User: The target is an HTH tetR-type domain-containing protein from Actinomycetes.

Target sequence: MDRDRMVDVGVMLVSRFGAKALSLTSVAKHAGVARATAYRMFGGKEALIAAIVEREVAQLRERLSTWAAAQPDAEGKVGGQVTESLRYIRENEALQYVLRNEPGEIVSALVSTTHGGPALVTQIVSAALPDVDDDVRARLRPNPEAAAEFIVRVVYSLMLVPDSAMTDEQVAQLVVAAVLAPE

Starting binder: GITEEQEDRIFDLFDEADDAIYNGDENRAELIEEAKEYFEELRKYPDFVEEFNLDEIIEAVEDAL

Structure prediction before any mutation:
């Protein structure tokens, strides 16, 4: 689909040149999409960036859901939300380019709803909660929504400031202790 | 119809305005006005304006301001 091609090309161009240099017509040109079609489809650069973020969040959600399904217990499932999220972040070329060269773009996405949608934290929490197994959900404290938000906020902190006295495993253990009630 | 250069110019002006809007640049109003002025010249080619929904695109750019 033309929309999927635009998003694919957008991710590639961000990984090479960043989000600031991105334009609808440059992405359209590389995607083989007419310029008018790109504008009808997105309306502007802000909407294209939002679509890229949505696709990246969906990819992370799928990766976390698949990994969690393979874990034998709730502690592993919850701890993996931390470790696998941080792994995804470190391995994502577009995200790493933006973090390194254009950190203001990340801050804007975290603190602003510039395209009228929910804040990024809320978007991620809402996407993740339906995938949580009922037995794990029942143990999440203080409640599933708050636990998920806490995890997202811990991950964001380490995404923005990766230099830490803690290993990923130590962070995961602290998170599990905080949000997962004993059986 | 219109030439390739005219088509390139209106979309370059849209991109430039769009980028200024995204970044909150102080000259965004000037860039939107420049795009609108050139768009008015293109209205004498109504098939082109209608085919590409240029009225809708310029409105979206203005609303972002």
């Amino acid at each position: 689909m033309d929309r999927d091609r635009m998003v694919d090309v957008g991710v590639m161009l961000v990984s090479r040149f960043g989000a600031k240099a991105l334009s609808l017509t440059s992405v359209a040109k590389h995607a083989g999409v007419a310029r008018a079609t790109a504008y009808r489809m997105f309306g502007g650069k802000e909407a294209l960036i939002a679509a890229i973020v949505e696709r990246e969040v969906a990819q992370l959600r799928e990766r976390l859901s698949t990994w969690a399904a393979a874990q034998p217990d709730a502690e592993g499932k919850v701890g993996g939300q931390v470790t696998e999220s941080l792994r995804y972040i470190r391995e994502n070329e577009a995200l790493q380019y933006v973090l390194r060269n254009e950190p203001g773009e990340i801050v804007s996405a975290l603190v602003s709803t510039t395209h009228g949608g929910p804040a990024l934290v809320t978007q991620i929490v809402s996407a993740a909660l339906p995938d949580v197994d009922d037995d794990v959900r029942a143990r999440l404290r203080p409640n599933p929504e708050a636990a998920a938000e806490f995890i997202v906020r811990v991950v964001y902190s380490l995404m923005l400031v990766p230099d830490s006295a803690m290993t990923d495993e130590q962070v995961a253990q602290l998170v599990v202790a905080a949000v997962l009630a004993p059986e | 119809g219109i030439t390739e250069e005219q088509e390139d110019r209106i979309f370059d002006l849209f991109d430039e305005a769009d980028d200024a809007i995204y970044n909150g640049d102080e000259n965004r109003a000037e860039l939107i006005e420049e795009a609108k002025e050139y768009f008015e010249e293109l209205r004498k080619y109504p098939d082109f304006v209608e085919e590409f929904n240029l009225d809708e695109i310029i409105e979206a750019v203005e609303d972002a301001l």

Advisor: Every structure and outcome here is a computed prediction, not a measurement.

User: The first step is E7H. In helix 1, the binder's E7 forms a salt bridge with the target's R35. Is binding lower or higher afterwards?

Advisor: Much lower, the prediction says. H7 hydrogen-bonds to R35, but a mostly neutral histidine probably cannot replace the attraction between opposite charges. The starting design remains the current lead.

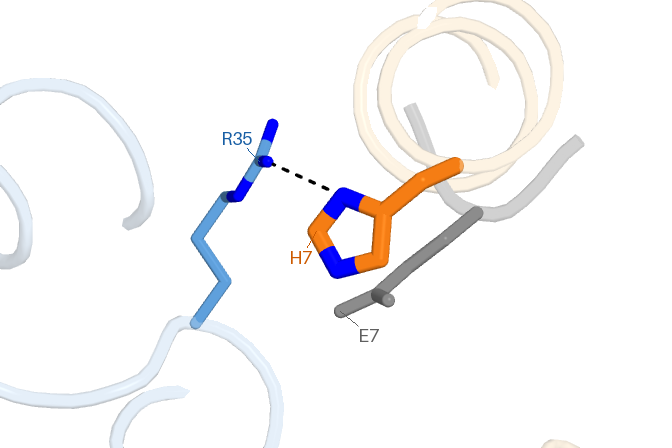
E7H beside the target's R35, with the old side chain gray, the new one orange and target residues blue. These views use one predicted model apiece and draw its polar contacts as dashes; the text follows the consensus of the predictions, so the two can differ.

User: The binder's F11, also in helix 1, rests against the target's R35, A36 and Y39. Any binding penalty from F11V?

Advisor: Yes, a large predicted penalty, so F11 stays. The variant cannot be placed on the target with confidence. Valine is probably too short to cover the surface that the ring spans.

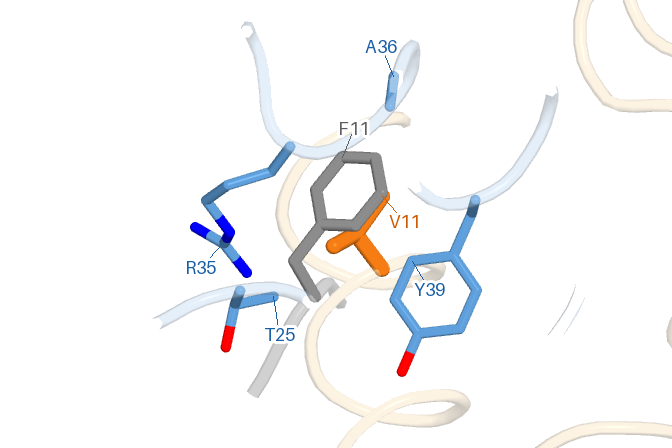
F11V with the target's T25, R35, A36 and Y39.

User: Next come E7R and D18E. The binder's E7 pairs with the target's R35, while D18 in helix 1 lies against the target's G44 and K45 and hydrogen-bonds to the K45 backbone. Is binding tightened or loosened?

Advisor: Greatly loosened, by the look of the prediction, and neither mutation is kept. No reliable pose emerges. Arginine may repel R35, and glutamate may be too long for its spot, but their effects cannot be separated.

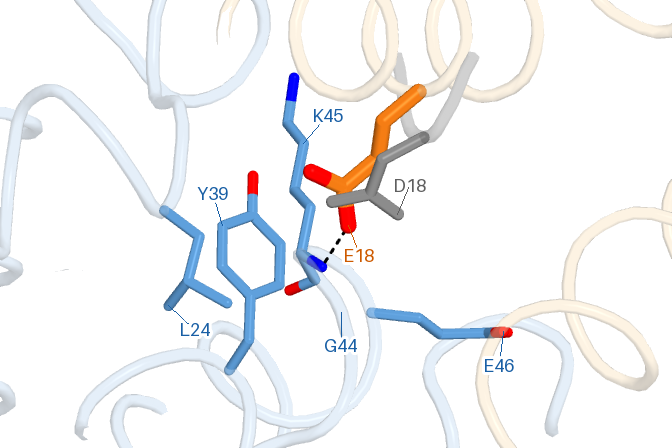
D18E with the target's L24, Y39, G44, K45 and E46.

User: The binder's Y22, in helix 1, touches the target's K45, E46, I49 and E105 and hydrogen-bonds to E105. Can you tell me whether Y22T with E7G, replacing R35's partner, damages the interface?

Advisor: Yes, predicted binding suffers badly, so both are dropped. The pose is uncertain. Glycine has no charge and tends to destabilize helices, while threonine lacks tyrosine's reach; either could be responsible.

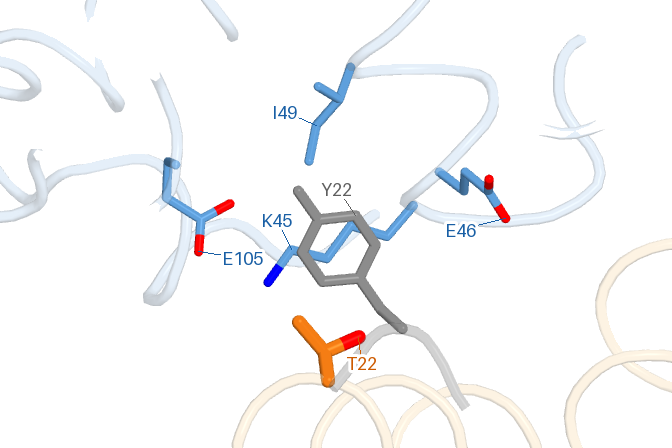
Y22T with the target's K45, E46, I49 and E105.

User: The binder's F11 covers the target's R35, A36 and Y39. One helical turn along, F14 leans on Y39 and shares a backbone hydrogen bond with it. Could F11V with F14L cost the binder some grip?

Advisor: Yes, the modelled grip loosens sharply, and the pair is discarded. V11 reaches only R35, L14 touches Y39 without the hydrogen bond, and the binder's E7 loses its salt bridge. F11V alone already causes a large drop, so leucine's own effect is unclear.

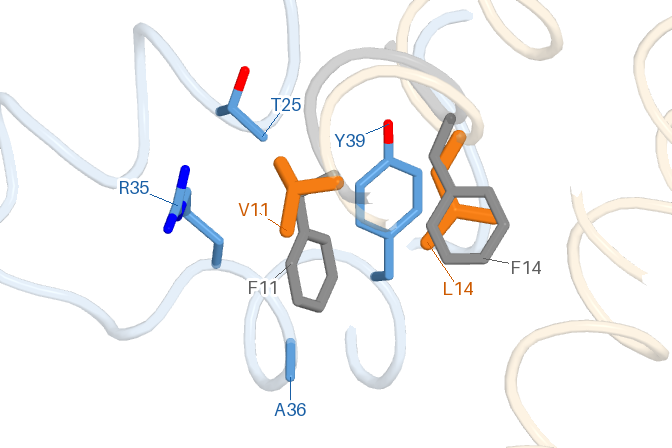
F11V and F14L with the target's T25, R35, A36 and Y39.

User: Now F11D replaces that same ring, and F52I replaces a binder residue in helix 3 that contacts the target's A36. Is binding lower or higher?

Advisor: It is predicted to be far lower, and the current lead stands. There is no trustworthy pose. Putting a short, charged aspartate against A36 and Y39 is plausibly costly, though F52I may contribute.

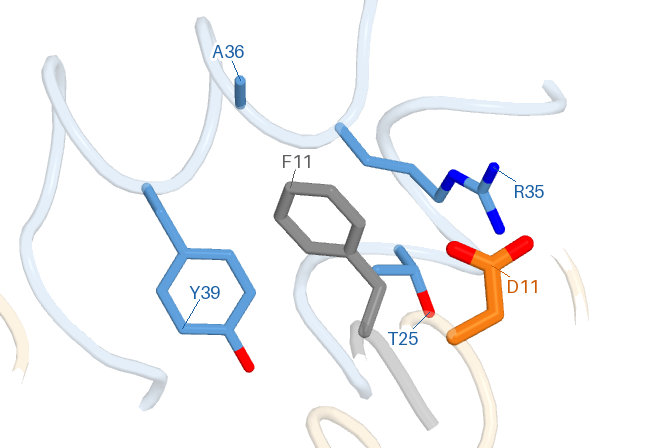
F11D, laid onto the earlier design's pose, with the target's T25, R35, A36 and Y39.

User: The binder's D18 sits against the target's G44 and K45, hydrogen-bonding to the K45 backbone. Any penalty from D18S?

Advisor: None; it is a predicted bonus, and this variant becomes the current lead. S18 keeps the hydrogen bond while giving up the packing. A small hydroxyl may satisfy the backbone without the cost of partly burying a charge.

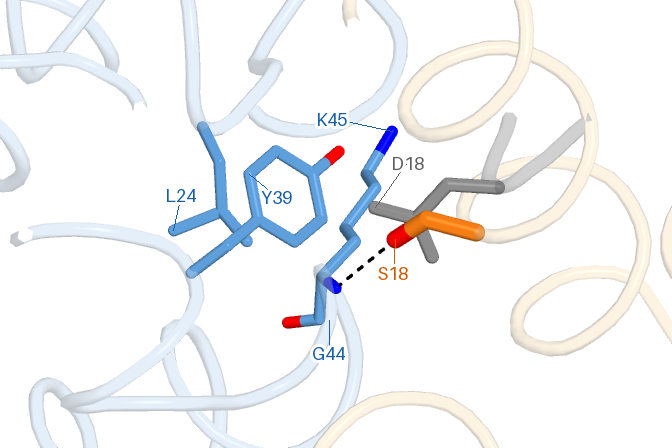
D18S with the target's L24, Y39, G44 and K45.

User: In the current lead, the binder's E56 in helix 4 rests on the target's R40, and F11 on its R35, A36 and Y39. With F11R and E56D, is binding tightened or loosened?

Advisor: Loosened a great deal in the prediction, so neither carries forward. The binder finds no dependable placement. Arginine would bring positive charge beside R35, and aspartate shortens the reach toward R40, but neither is tested alone.

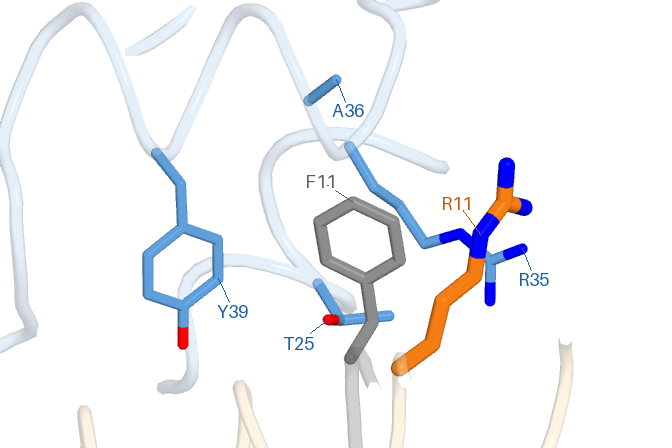
F11R, laid onto the earlier design's pose, with the target's T25, R35, A36 and Y39.

User: Does F11Y with A60S damage the interface? The binder's F11 has those same neighbors, and A60 in helix 4 only grazes the target's Y39, R40 and G43.

Advisor: No, predicted binding holds about level, and the current lead is unchanged. Y11 keeps the ring's contacts and adds a hydrogen bond to the target's A36 backbone. S60 makes no lasting contact, and the binder's V61 loses touch with Y39. This suggests that an aromatic ring suits position 11, although a gain and a loss could be cancelling.

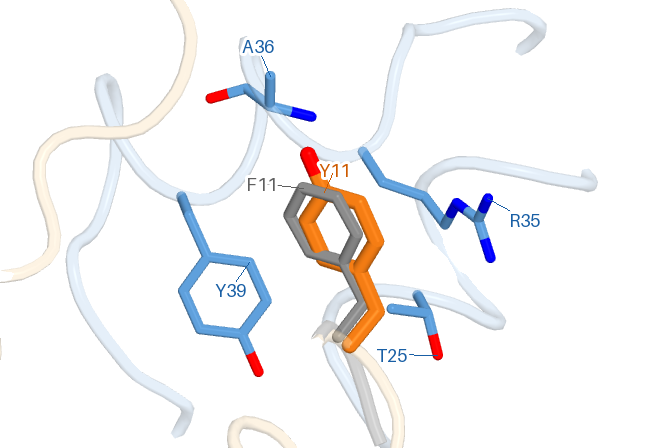
F11Y with the target's T25, R35, A36 and Y39.

User: The binder's S18 hydrogen-bonds to the target's K45 backbone. Could S18A cost some grip?

Advisor: Yes, the computed grip loosens, so serine stays. A18 touches the target's G44 and the binder's D15 gains packing against the target's T25, but the bond to K45 is gone. Smallness alone seems insufficient; the hydroxyl probably matters.

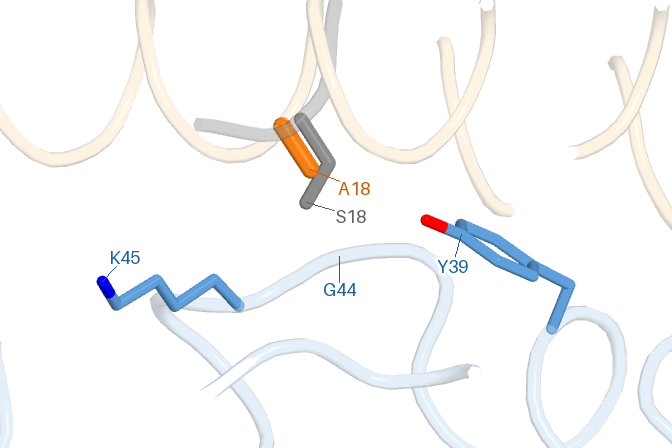
S18A with the target's Y39, G44 and K45.

User: The binder's D15 in helix 1 hydrogen-bonds to the target's T25 and Y39. Its F52 contacts the target's A36 and shares a backbone hydrogen bond with R40. Is binding lower or higher after D15F and F52Q?

Advisor: Far lower, as modelled, and both are set aside. No pose is convincing. Phenylalanine is bulky and cannot make aspartate's hydrogen bonds, while glutamine removes a nonpolar ring from A36. Either or both may explain the drop.

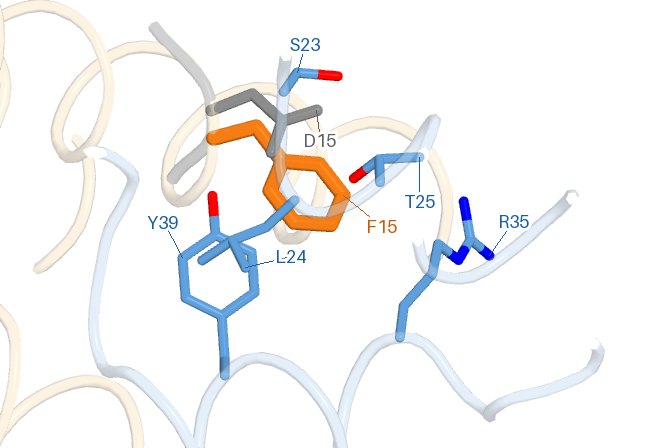
D15F, laid onto the earlier design's pose, with the target's S23, L24, T25, R35 and Y39.

User: Any penalty from A60G, where the binder's alanine just brushes the target's Y39, R40 and G43?

Advisor: None is predicted, and no bonus either, so A60 stays. G60 has no consistent target contact, while the binder's Y22 picks up the target's H115. Together with the serine variant, this suggests that the alanine contributes little.

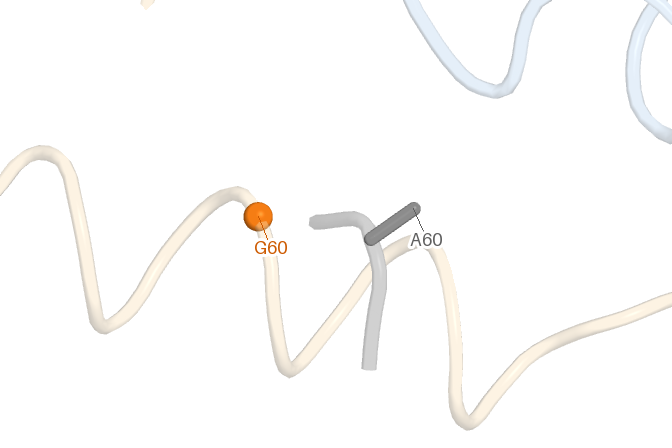
A60G, with the old binder laid onto the new pose and no target residue close enough to draw.

User: The binder's I32 in helix 2 has no steady contact with the target, and its loop residue N53 lightly touches the target's R40. With I32V and N53M, is binding tightened or loosened?

Advisor: Tightened, going by the prediction, and both mutations enter the current lead. V32 still makes no regular contact, while M53 settles against R40. Methionine's flexible, nonpolar chain may suit arginine's hydrocarbon stem, but an indirect effect of I32V cannot be excluded.

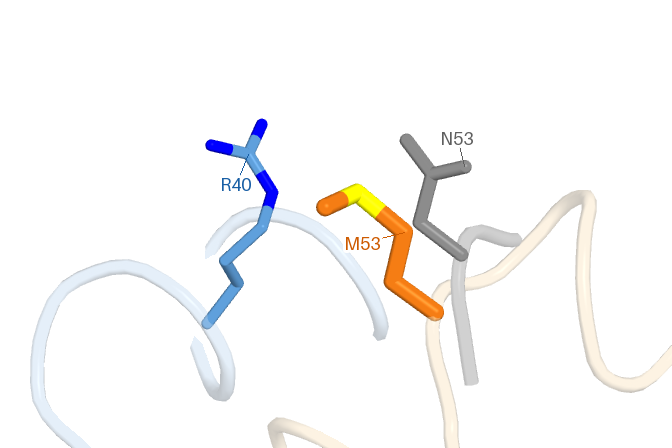
N53M with the target's R40.

User: The binder's E4, early in helix 1, has no stable target contact. Would E4Q damage the interface?

Advisor: No, binding is expected to hold about where it is, and E4 is retained. Q4 only skims the target's R35, so this position is probably too peripheral for its charge to matter much.

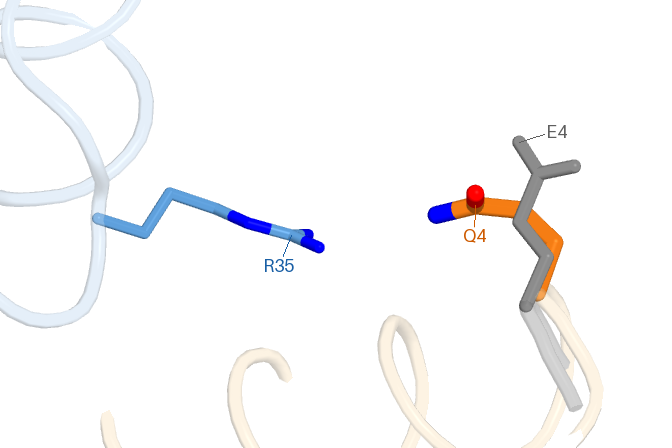
E4Q with the target's R35.

User: The binder's own F39, in helix 2, makes no sustained contact with the target. Could F39A cost some grip?

Advisor: No, the predicted grip tightens, making this the current lead. A39 does not engage the target either, so contacts do not explain the gain. A shift in how the binder's helices fit together is one possibility.

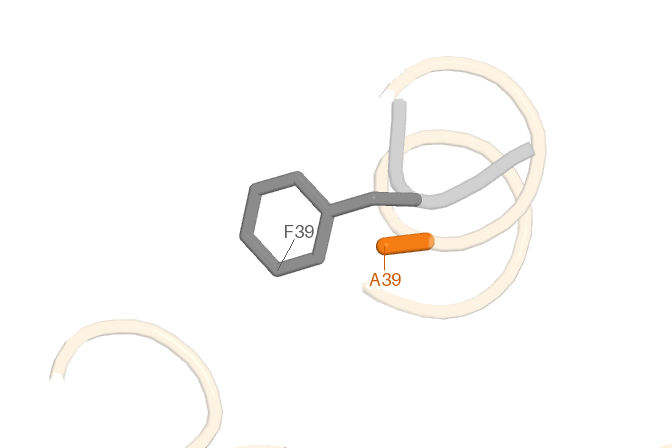
F39A in the binder, with no target residue close enough to draw.

User: The binder's L54 in helix 4 also lacks a steady target contact. Is binding lower or higher after L54M?

Advisor: Neither; it is computed to be essentially the same, and L54 remains. M54 likewise stays out of the interface, and exchanging similarly sized nonpolar side chains probably disturbs little.

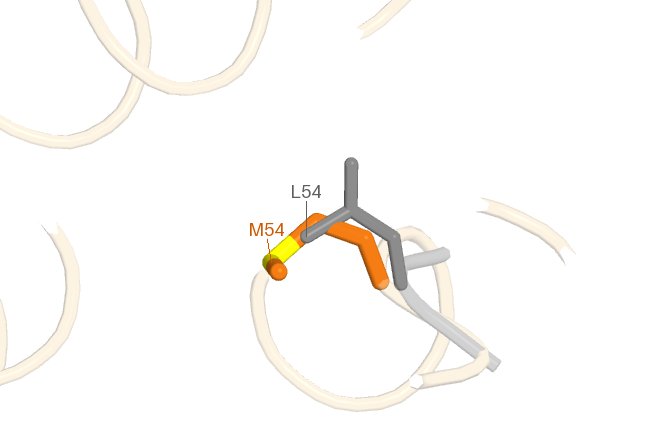
L54M in the binder, with no target residue close enough to draw.

User: The binder's D19 in helix 1 forms a salt bridge with the target's K45. Any penalty from D19W?

Advisor: Yes, a heavy one is predicted, so D19 is kept. W19 hydrogen-bonds to the backbone of the target's L22 and lies against its S23. These contacts apparently cannot make up for the lost charge pair, and the bulk may also fit poorly.

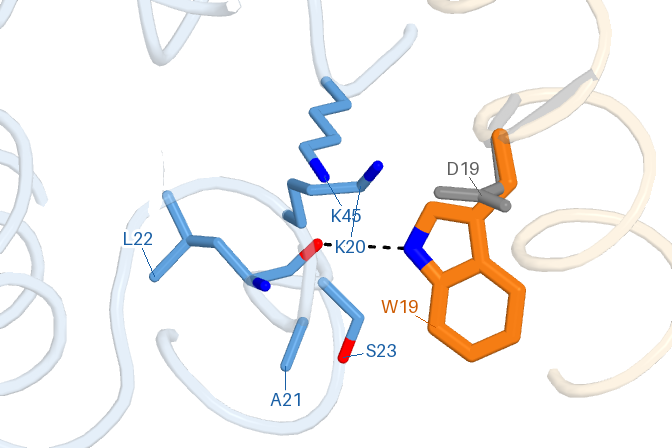
D19W with the target's K20, A21, L22, S23 and K45.

User: Which design is best overall?

Advisor: The one carrying D18S, I32V, F39A and N53M. It is predicted to bind far better than the start, with a confidently modelled interface.

Final binder: GITEEQEDRIFDLFDEASDAIYNGDENRAELVEEAKEYAEELRKYPDFVEEFMLDEIIEAVEDAL

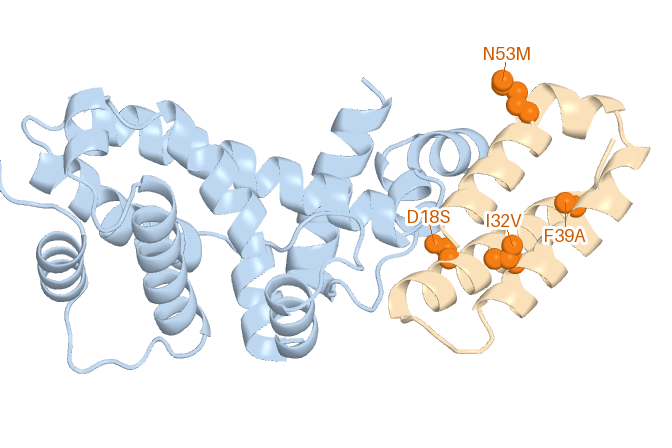
The whole final complex, with the target pale blue, the binder pale orange and side chains that differ from the start as orange spheres.

User: What does this target want from a binder?

Advisor: The predictions favor a first helix that pairs acids with the target's basic residues: E7 and D8 with R35, and D19 with K45. Between them, binder position 11 calls for an aromatic ring across the target's R35, A36 and Y39, and position 18 for a small hydrogen-bonding side chain, with serine faring best against the K45 backbone.

The modelled interface also uses the binder's F14 on the target's Y39, D15 bonding to T25 and Y39, and Y22 reaching K45, E46, I49, E105 and H115. Beyond that helix, the binder's F52, M53, E56, I57 and V61 cover the target's A36, Y39 and R40, mostly with nonpolar side chains. None of these positions is tested alone, so their individual needs are less certain. Away from the interface, alanine is favored over phenylalanine at binder position 39, while positions 4, 54 and 60 tolerate the modest changes tried.

The predictions argue against giving up the acids at binder positions 7 and 19, replacing the ring at 11 with something small or probably anything charged, and removing the hydroxyl at 18.